Q: The target is an HPr family phosphocarrier protein from Eubacteriales.

Target sequence: MVSKTMVVKAAEGLHMRPAGVIAREAGKFDSDVTIVFGDKRINAKSLVNIIAACIKKDAEITFECEGADEEAALAKMEELEADNFGD

Starting minibinder: SAMEEYAASFSLSALRREMRLLISKVRNGKPISLRVFRGLVSFFEEAAEDGRSEFAREFAELRKILKEMEAAQ

Here is the predicted structure of the unmutated complex.
Amino acid sequence: MVSKTMVVKAAEGLHMRPAGVIAREAGKFDSDVTIVFGDKRINAKSLVNIIAACIKKDAEITFECEGADEEAALAKMEELEADNFGD
Amino acid sequence: SAMEEYAASFSLSALRREMRLLISKVRNGKPISLRVFRGLVSFFEEAAEDGRSEFAREFAELRKILKEMEAAQ
């Protein structure tokens, strides 16, 4: 497993567009991709799960990737964070 | 757009799972605002396109929830 903690900079948090971008890109990997936010563990491949978590701007989240392509999956999540999840 | 492209990429089974997940979360009392719920329903309508009749039961339940949320405002 690999992981990295990030801060959400998207102005409205992980709303429809950022959540959709995350779910789409995470879904391309065989690894499990989990967003950890406080005590919540969120399936990053599910749009509804991300939206329901109500992750706001400035929230601290951790991506955890576990599987055969876990490093590639985490690198992609880092790329998305750098691009404000397409926001 | 990226959201339209994402909507077009959904398989029918994945779309059904996401709609049922949303229904379950709301029915189990998870706090989802009316604004967010409307956005998700609109997204699912776009993703379903010509297949909306295949999801008639899911959409009927989603619209019922929407009316209940609007009445509670």

All structures and effects here are computed, not measured, with each outcome resting on a model's rating of the interface.

Is the binder's M3Q version better than the starting baseline?

A: No, it is predicted to be a poorer binder. M3, in the first helix, rests against the target's M16 and R17, whereas glutamine only grazes M16. A polar amide probably suits that patch less well.

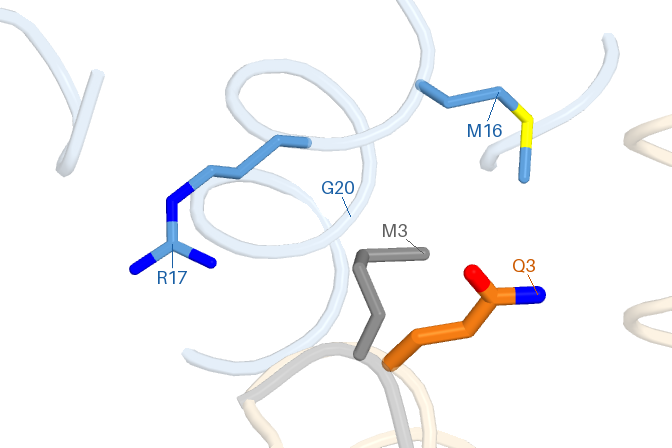
Binder mutation M3Q, with the old side chain gray, the new one orange, and target residues M16, R17 and G20 blue. Throughout, dashed lines are the polar contacts of just the one model drawn; the text follows the consensus of the predictions, so the two can differ.

Q: After L21Y, how well does the design bind?

A: Less well, by prediction. L21 in the second helix lies against the target's V48. Tyrosine loses that contact and merely brushes target S46, suggesting that its ring fits poorly here.

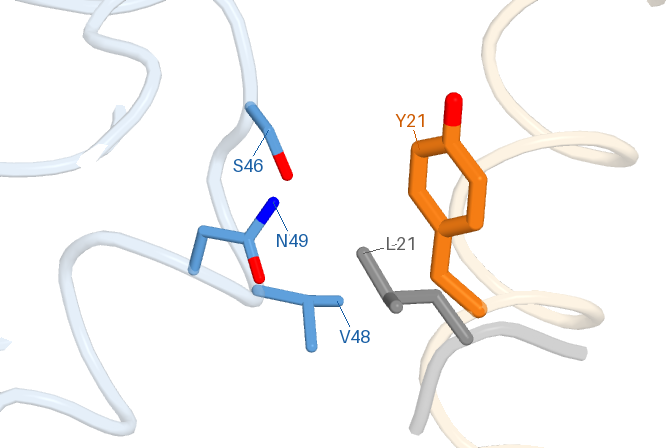
L21Y with target residues S46, V48 and N49.

Q: Does K30V compromise recognition of the target?

A: No, predicted recognition improves, and K30V joins the baseline. The loop lysine has no stable target contact, and valine only skims the target's A52, which hardly explains the gain.

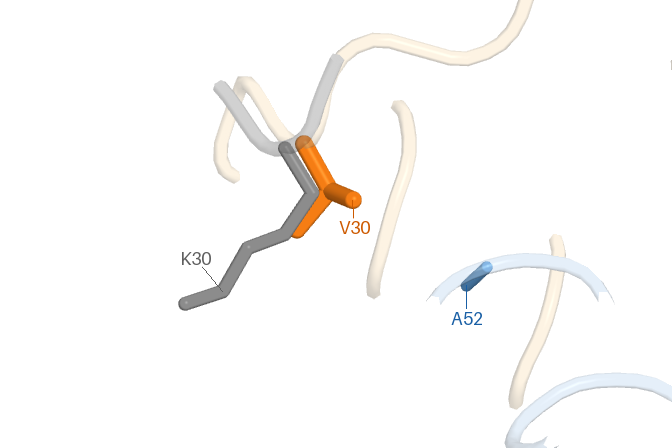
K30V with target residue A52.

Q: Should I prioritize F43R when choosing designs to make?

A: No, predicted binding falls sharply. F43 in the third helix packs against the target's M16 and L47, while arginine makes only glancing contact with those two and G20. A charged group is probably a poor substitute for a ring on this hydrophobic surface. Binder K25 also stops packing against target N49.

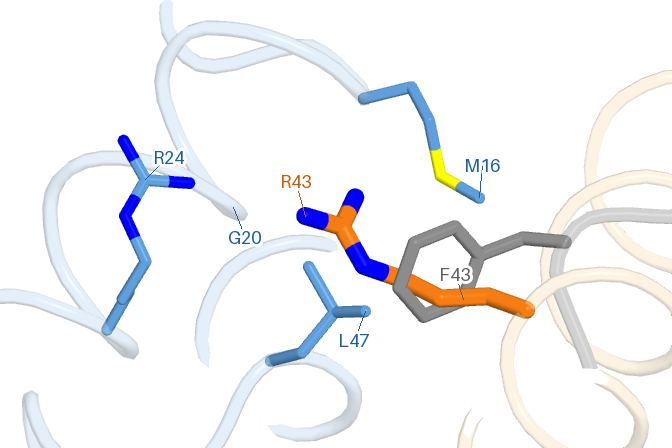
F43R with target residues M16, G20, R24 and L47.

Q: What happens to affinity with E18Y?

A: Predicted affinity falls steeply. E18 in the second helix hydrogen-bonds to the target's S46 and the backbone of L47 and V48. Tyrosine cannot be placed with confidence, and presumably cannot reproduce the carboxylate's network.

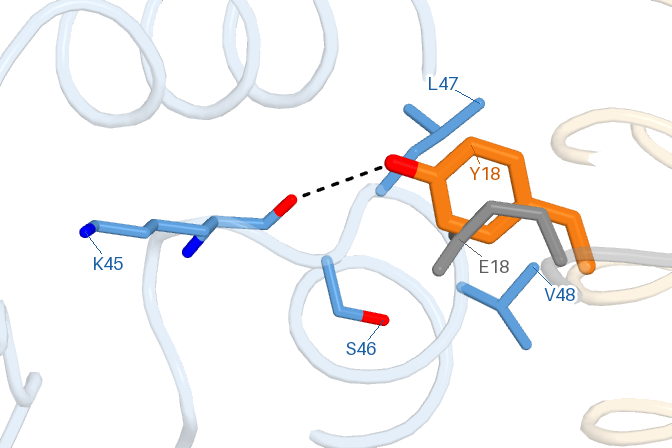
E18Y with target residues K45, S46, L47 and V48.

Q: Is K25D likely to make the binder stickier?

A: No, it is predicted to be far less sticky. K25 in the second helix lies along the target's V48, N49 and A52 and hydrogen-bonds to N49. Aspartate's placement is uncertain, but it plausibly lacks both the reach and the hydrogen-bond donor needed.

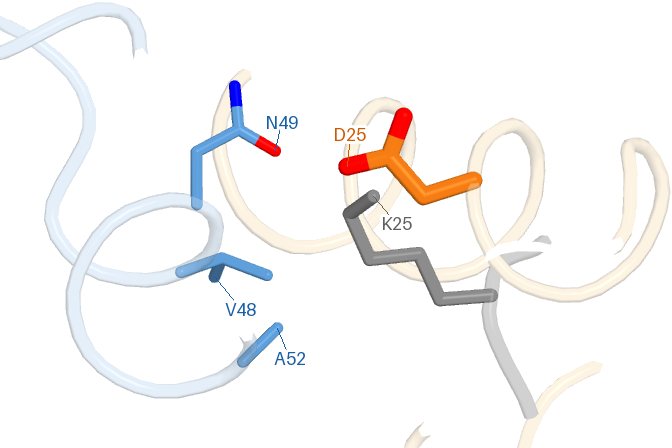
K25D with target residues V48, N49 and A52.

Q: Is the V36D version a better binder than the baseline?

A: Yes, it is predicted to be better, and the mutation is kept. Valine in the third helix only grazes the target's I51, while aspartate packs against it. Binder I32 gains contact with target A52, and binder R35 forms a salt bridge with target E12, though binder M3 and Y6 lose their packing against target M16 and L47, respectively. A polar residue here may let the binder settle differently.

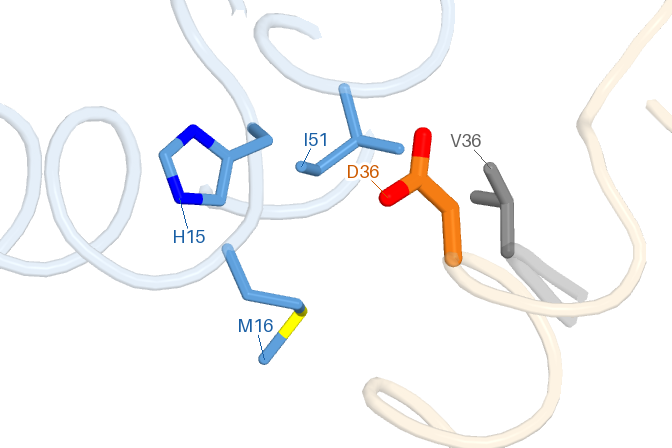
V36D with target residues H15, M16 and I51.

Q: How well does the design bind after V41L?

A: About as well as before, by prediction, so the baseline stands. Neither side chain at this third-helix position makes lasting target contact. A hydrogen bond from binder A2's backbone to target R24 disappears without evident cost.

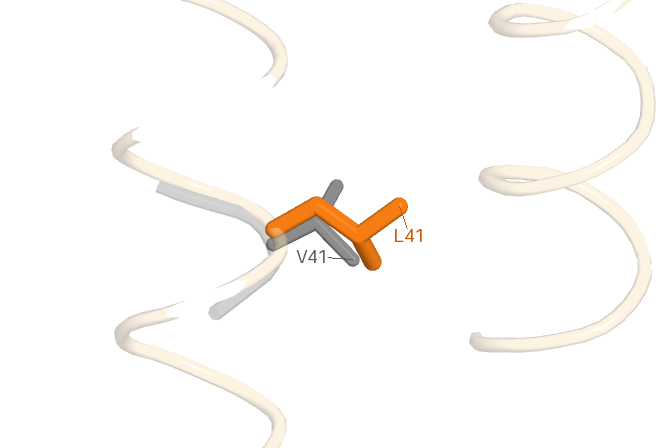
V41L, with no target residue near enough to show.

Q: Does I32F compromise recognition?

A: No, predicted recognition is unaffected, and I32 stays. This loop residue rests on the target's A52, and phenylalanine reaches I51 as well, while binder K25 gains packing against target V48. The extra contact brings no apparent benefit.

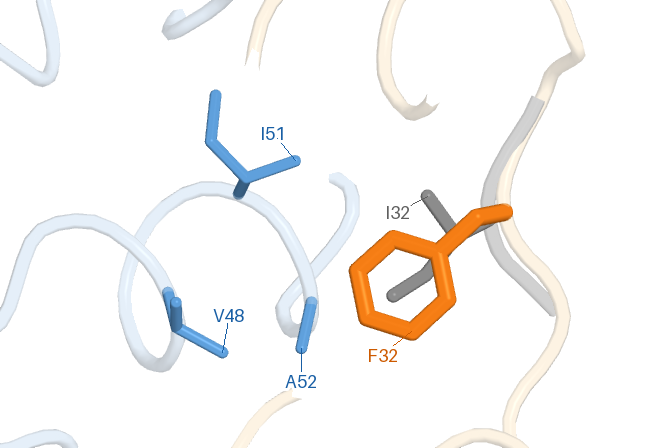
I32F with target residues V48, I51 and A52.

Q: Should I prioritize E18D?

A: No, predicted binding falls. Aspartate keeps the charge but loses the hydrogen bonds to the target's S46, L47 and V48, and scarcely reaches V48. Binder A2 and K25 also lose hydrogen bonds, and new packing by binder V30, P31 and D36 does not compensate. Glutamate's extra carbon seems necessary to span the gap.

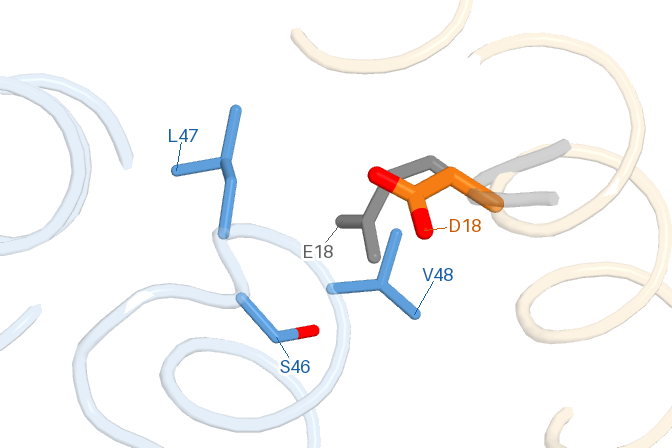
E18D with target residues S46, L47 and V48.

Q: What happens to affinity when F10I is introduced?

A: Predicted affinity rises, and F10I enters the baseline. Neither residue at this loop position holds a target contact, but binder M3 gains packing against target M16 and R17, and binder E5 forms a salt bridge with target R24. The effect looks indirect, perhaps through better seating of the first helix.

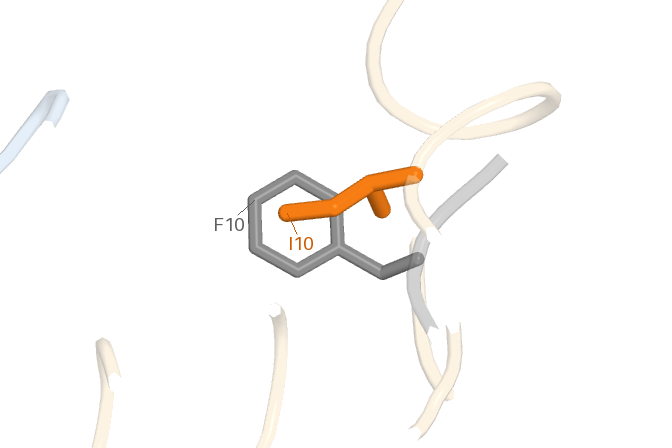
F10I, with no target residue close enough to draw.

Q: Is A2V likely to make the binder stickier?

A: No, predicted binding is unchanged, so A2 remains. In the first helix, alanine's backbone hydrogen bond to the target's R24 gives way to valine's packing against target V21, possibly an even trade.

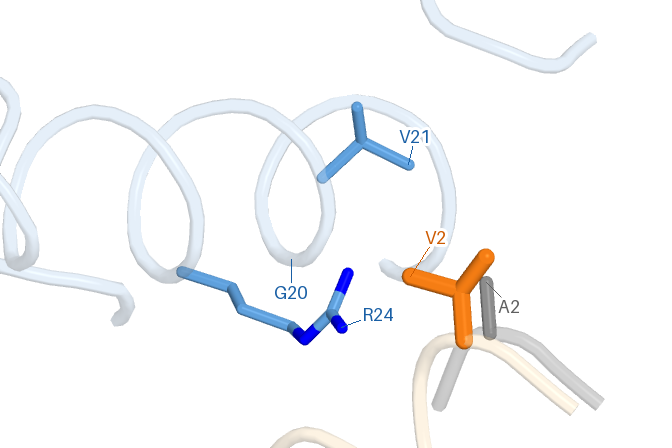
A2V with target residues G20, V21 and R24.

Q: Is the I32N version a better binder than the baseline?

A: No, it is predicted to be poorer. Asparagine loses isoleucine's contact with the target's A52 and finds no stable replacement. Since phenylalanine is tolerated, this position seems to need hydrophobicity more than a particular shape.

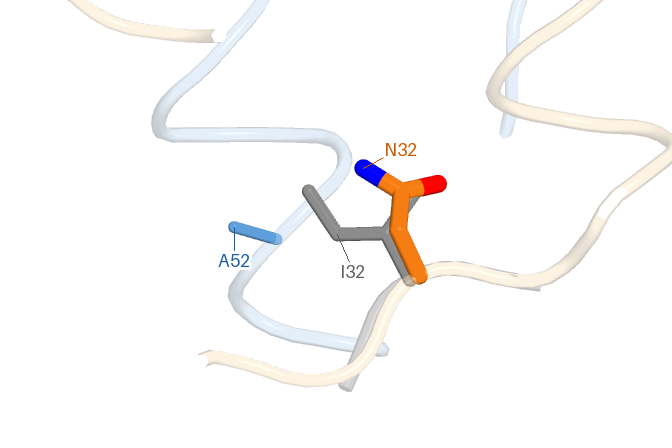
I32N with target residue A52.

Q: After L40F, how well does the design bind?

A: It is expected to bind about as well, and L40 stays. This third-helix leucine already meets the target's M16, L47 and I51. Phenylalanine adds target V48, while binder M3 and K25 lose packing against target G20 and N49, respectively. Either hydrophobic side chain appears adequate.

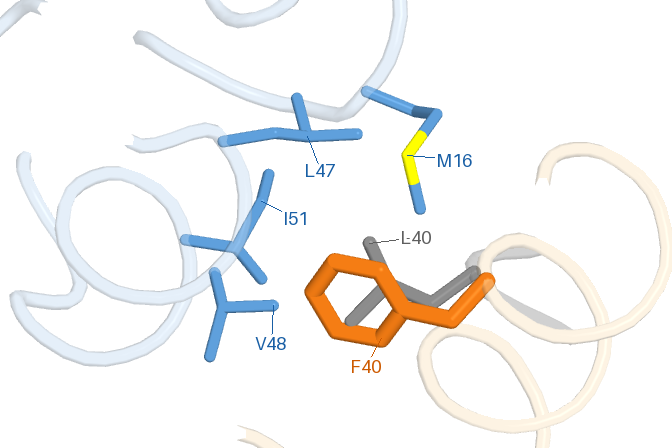
L40F with target residues M16, L47, V48 and I51.

Q: Does G39I compromise recognition?

A: Yes, predicted recognition suffers badly. Glycine in the third helix just brushes the target's M16, whereas isoleucine presses against it, and binder D36 gains contact with target H15. Despite the added contacts, the branched side chain may crowd M16 and keep the helix from sitting well.

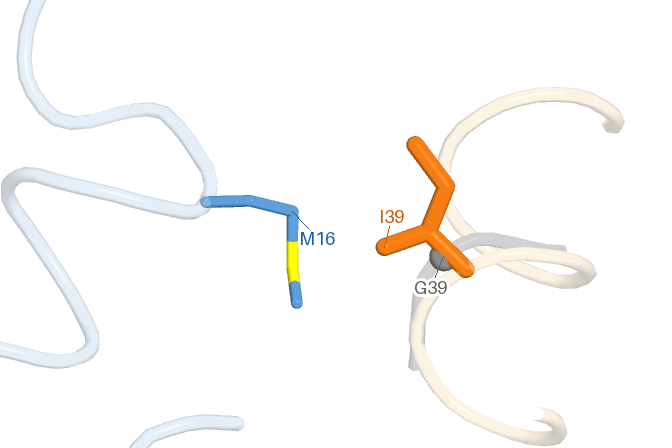
G39I with target residue M16.

Q: Should I prioritize R35Q?

A: There is no particular reason to, as predicted binding is unchanged, and R35 stays. Glutamine gives up this third-helix residue's salt bridge with the target's E12 and lightly touches target H15. The bridge therefore seems to contribute little.

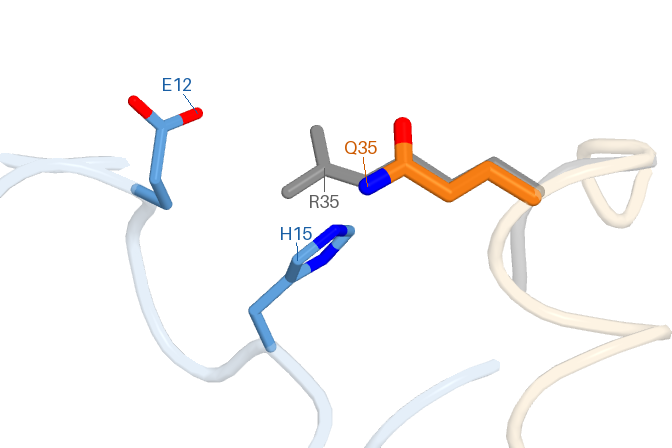
R35Q with target residues E12 and H15.

Q: What happens to affinity with E49G?

A: Predicted affinity holds steady, and the baseline is unchanged. Neither glutamate nor glycine in this binder loop engages the target consistently.

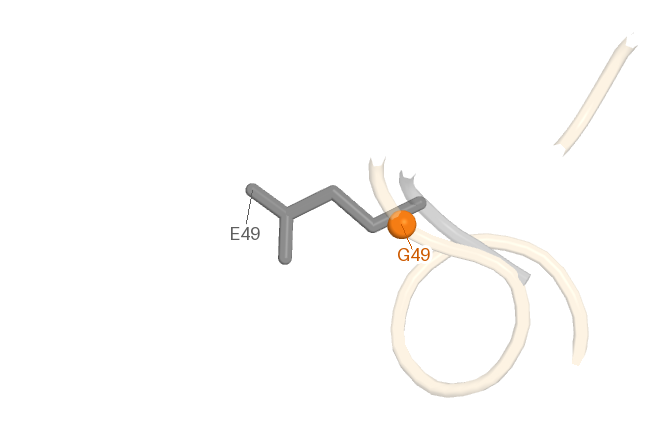
E49G, with no target residue near enough to appear.

Q: Is D36K likely to make the binder stickier?

A: No, it is predicted to be about as sticky, so D36 is retained. Lysine packs against the target's I51 as aspartate does. With either charge accepted, the earlier gain over valine may reflect polarity rather than negative charge.

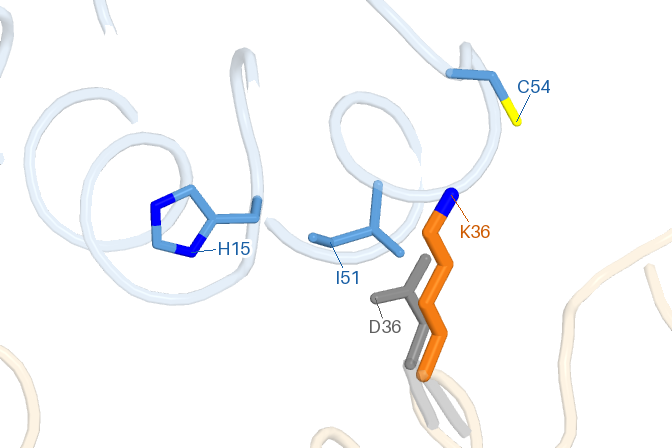
D36K with target residues H15, I51 and C54.

Q: Which design is best overall?

A: The one carrying K30V, V36D and F10I. It is predicted to bind far better than the start, with a confidently modelled interface.

Its sequence: SAMEEYAASISLSALRREMRLLISKVRNGVPISLRDFRGLVSFFEEAAEDGRSEFAREFAELRKILKEMEAAQ

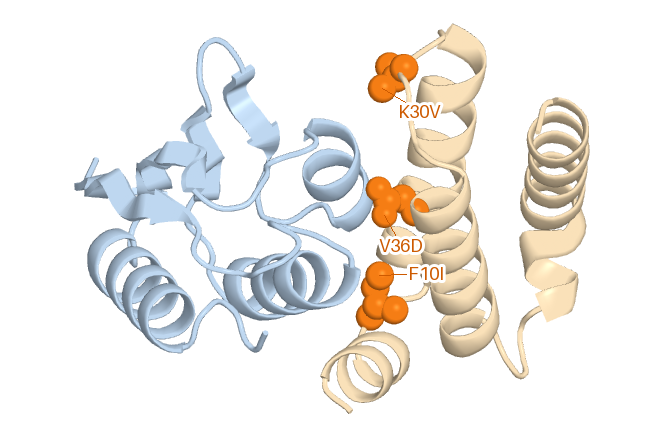
The final complex, with the target pale blue, the binder pale orange, and side chains that differ from the start as orange spheres.

Q: What does this target want from a binder?

A: The predictions favor hydrophobic cover for the target's M16, L47, V48, I51 and A52, anchored by two long polar side chains. Binder E18 hydrogen-bonds to target S46 and the neighboring backbone, and binder K25 reaches target N49.

Around them, the favored binder residues are methionine at 3, leucine at 21, phenylalanine at 43, and a sizeable aliphatic or aromatic side chain at 32 and 40. Valine is preferred to lysine at 30 and isoleucine to phenylalanine at 10, while 36 takes aspartate or lysine.

The predictions disfavor shortening E18, putting tyrosine at 21, or placing polar amides at 3 or 32. They weigh most heavily against tyrosine at 18, aspartate at 25, arginine at 43, and the bulk of isoleucine in place of G39.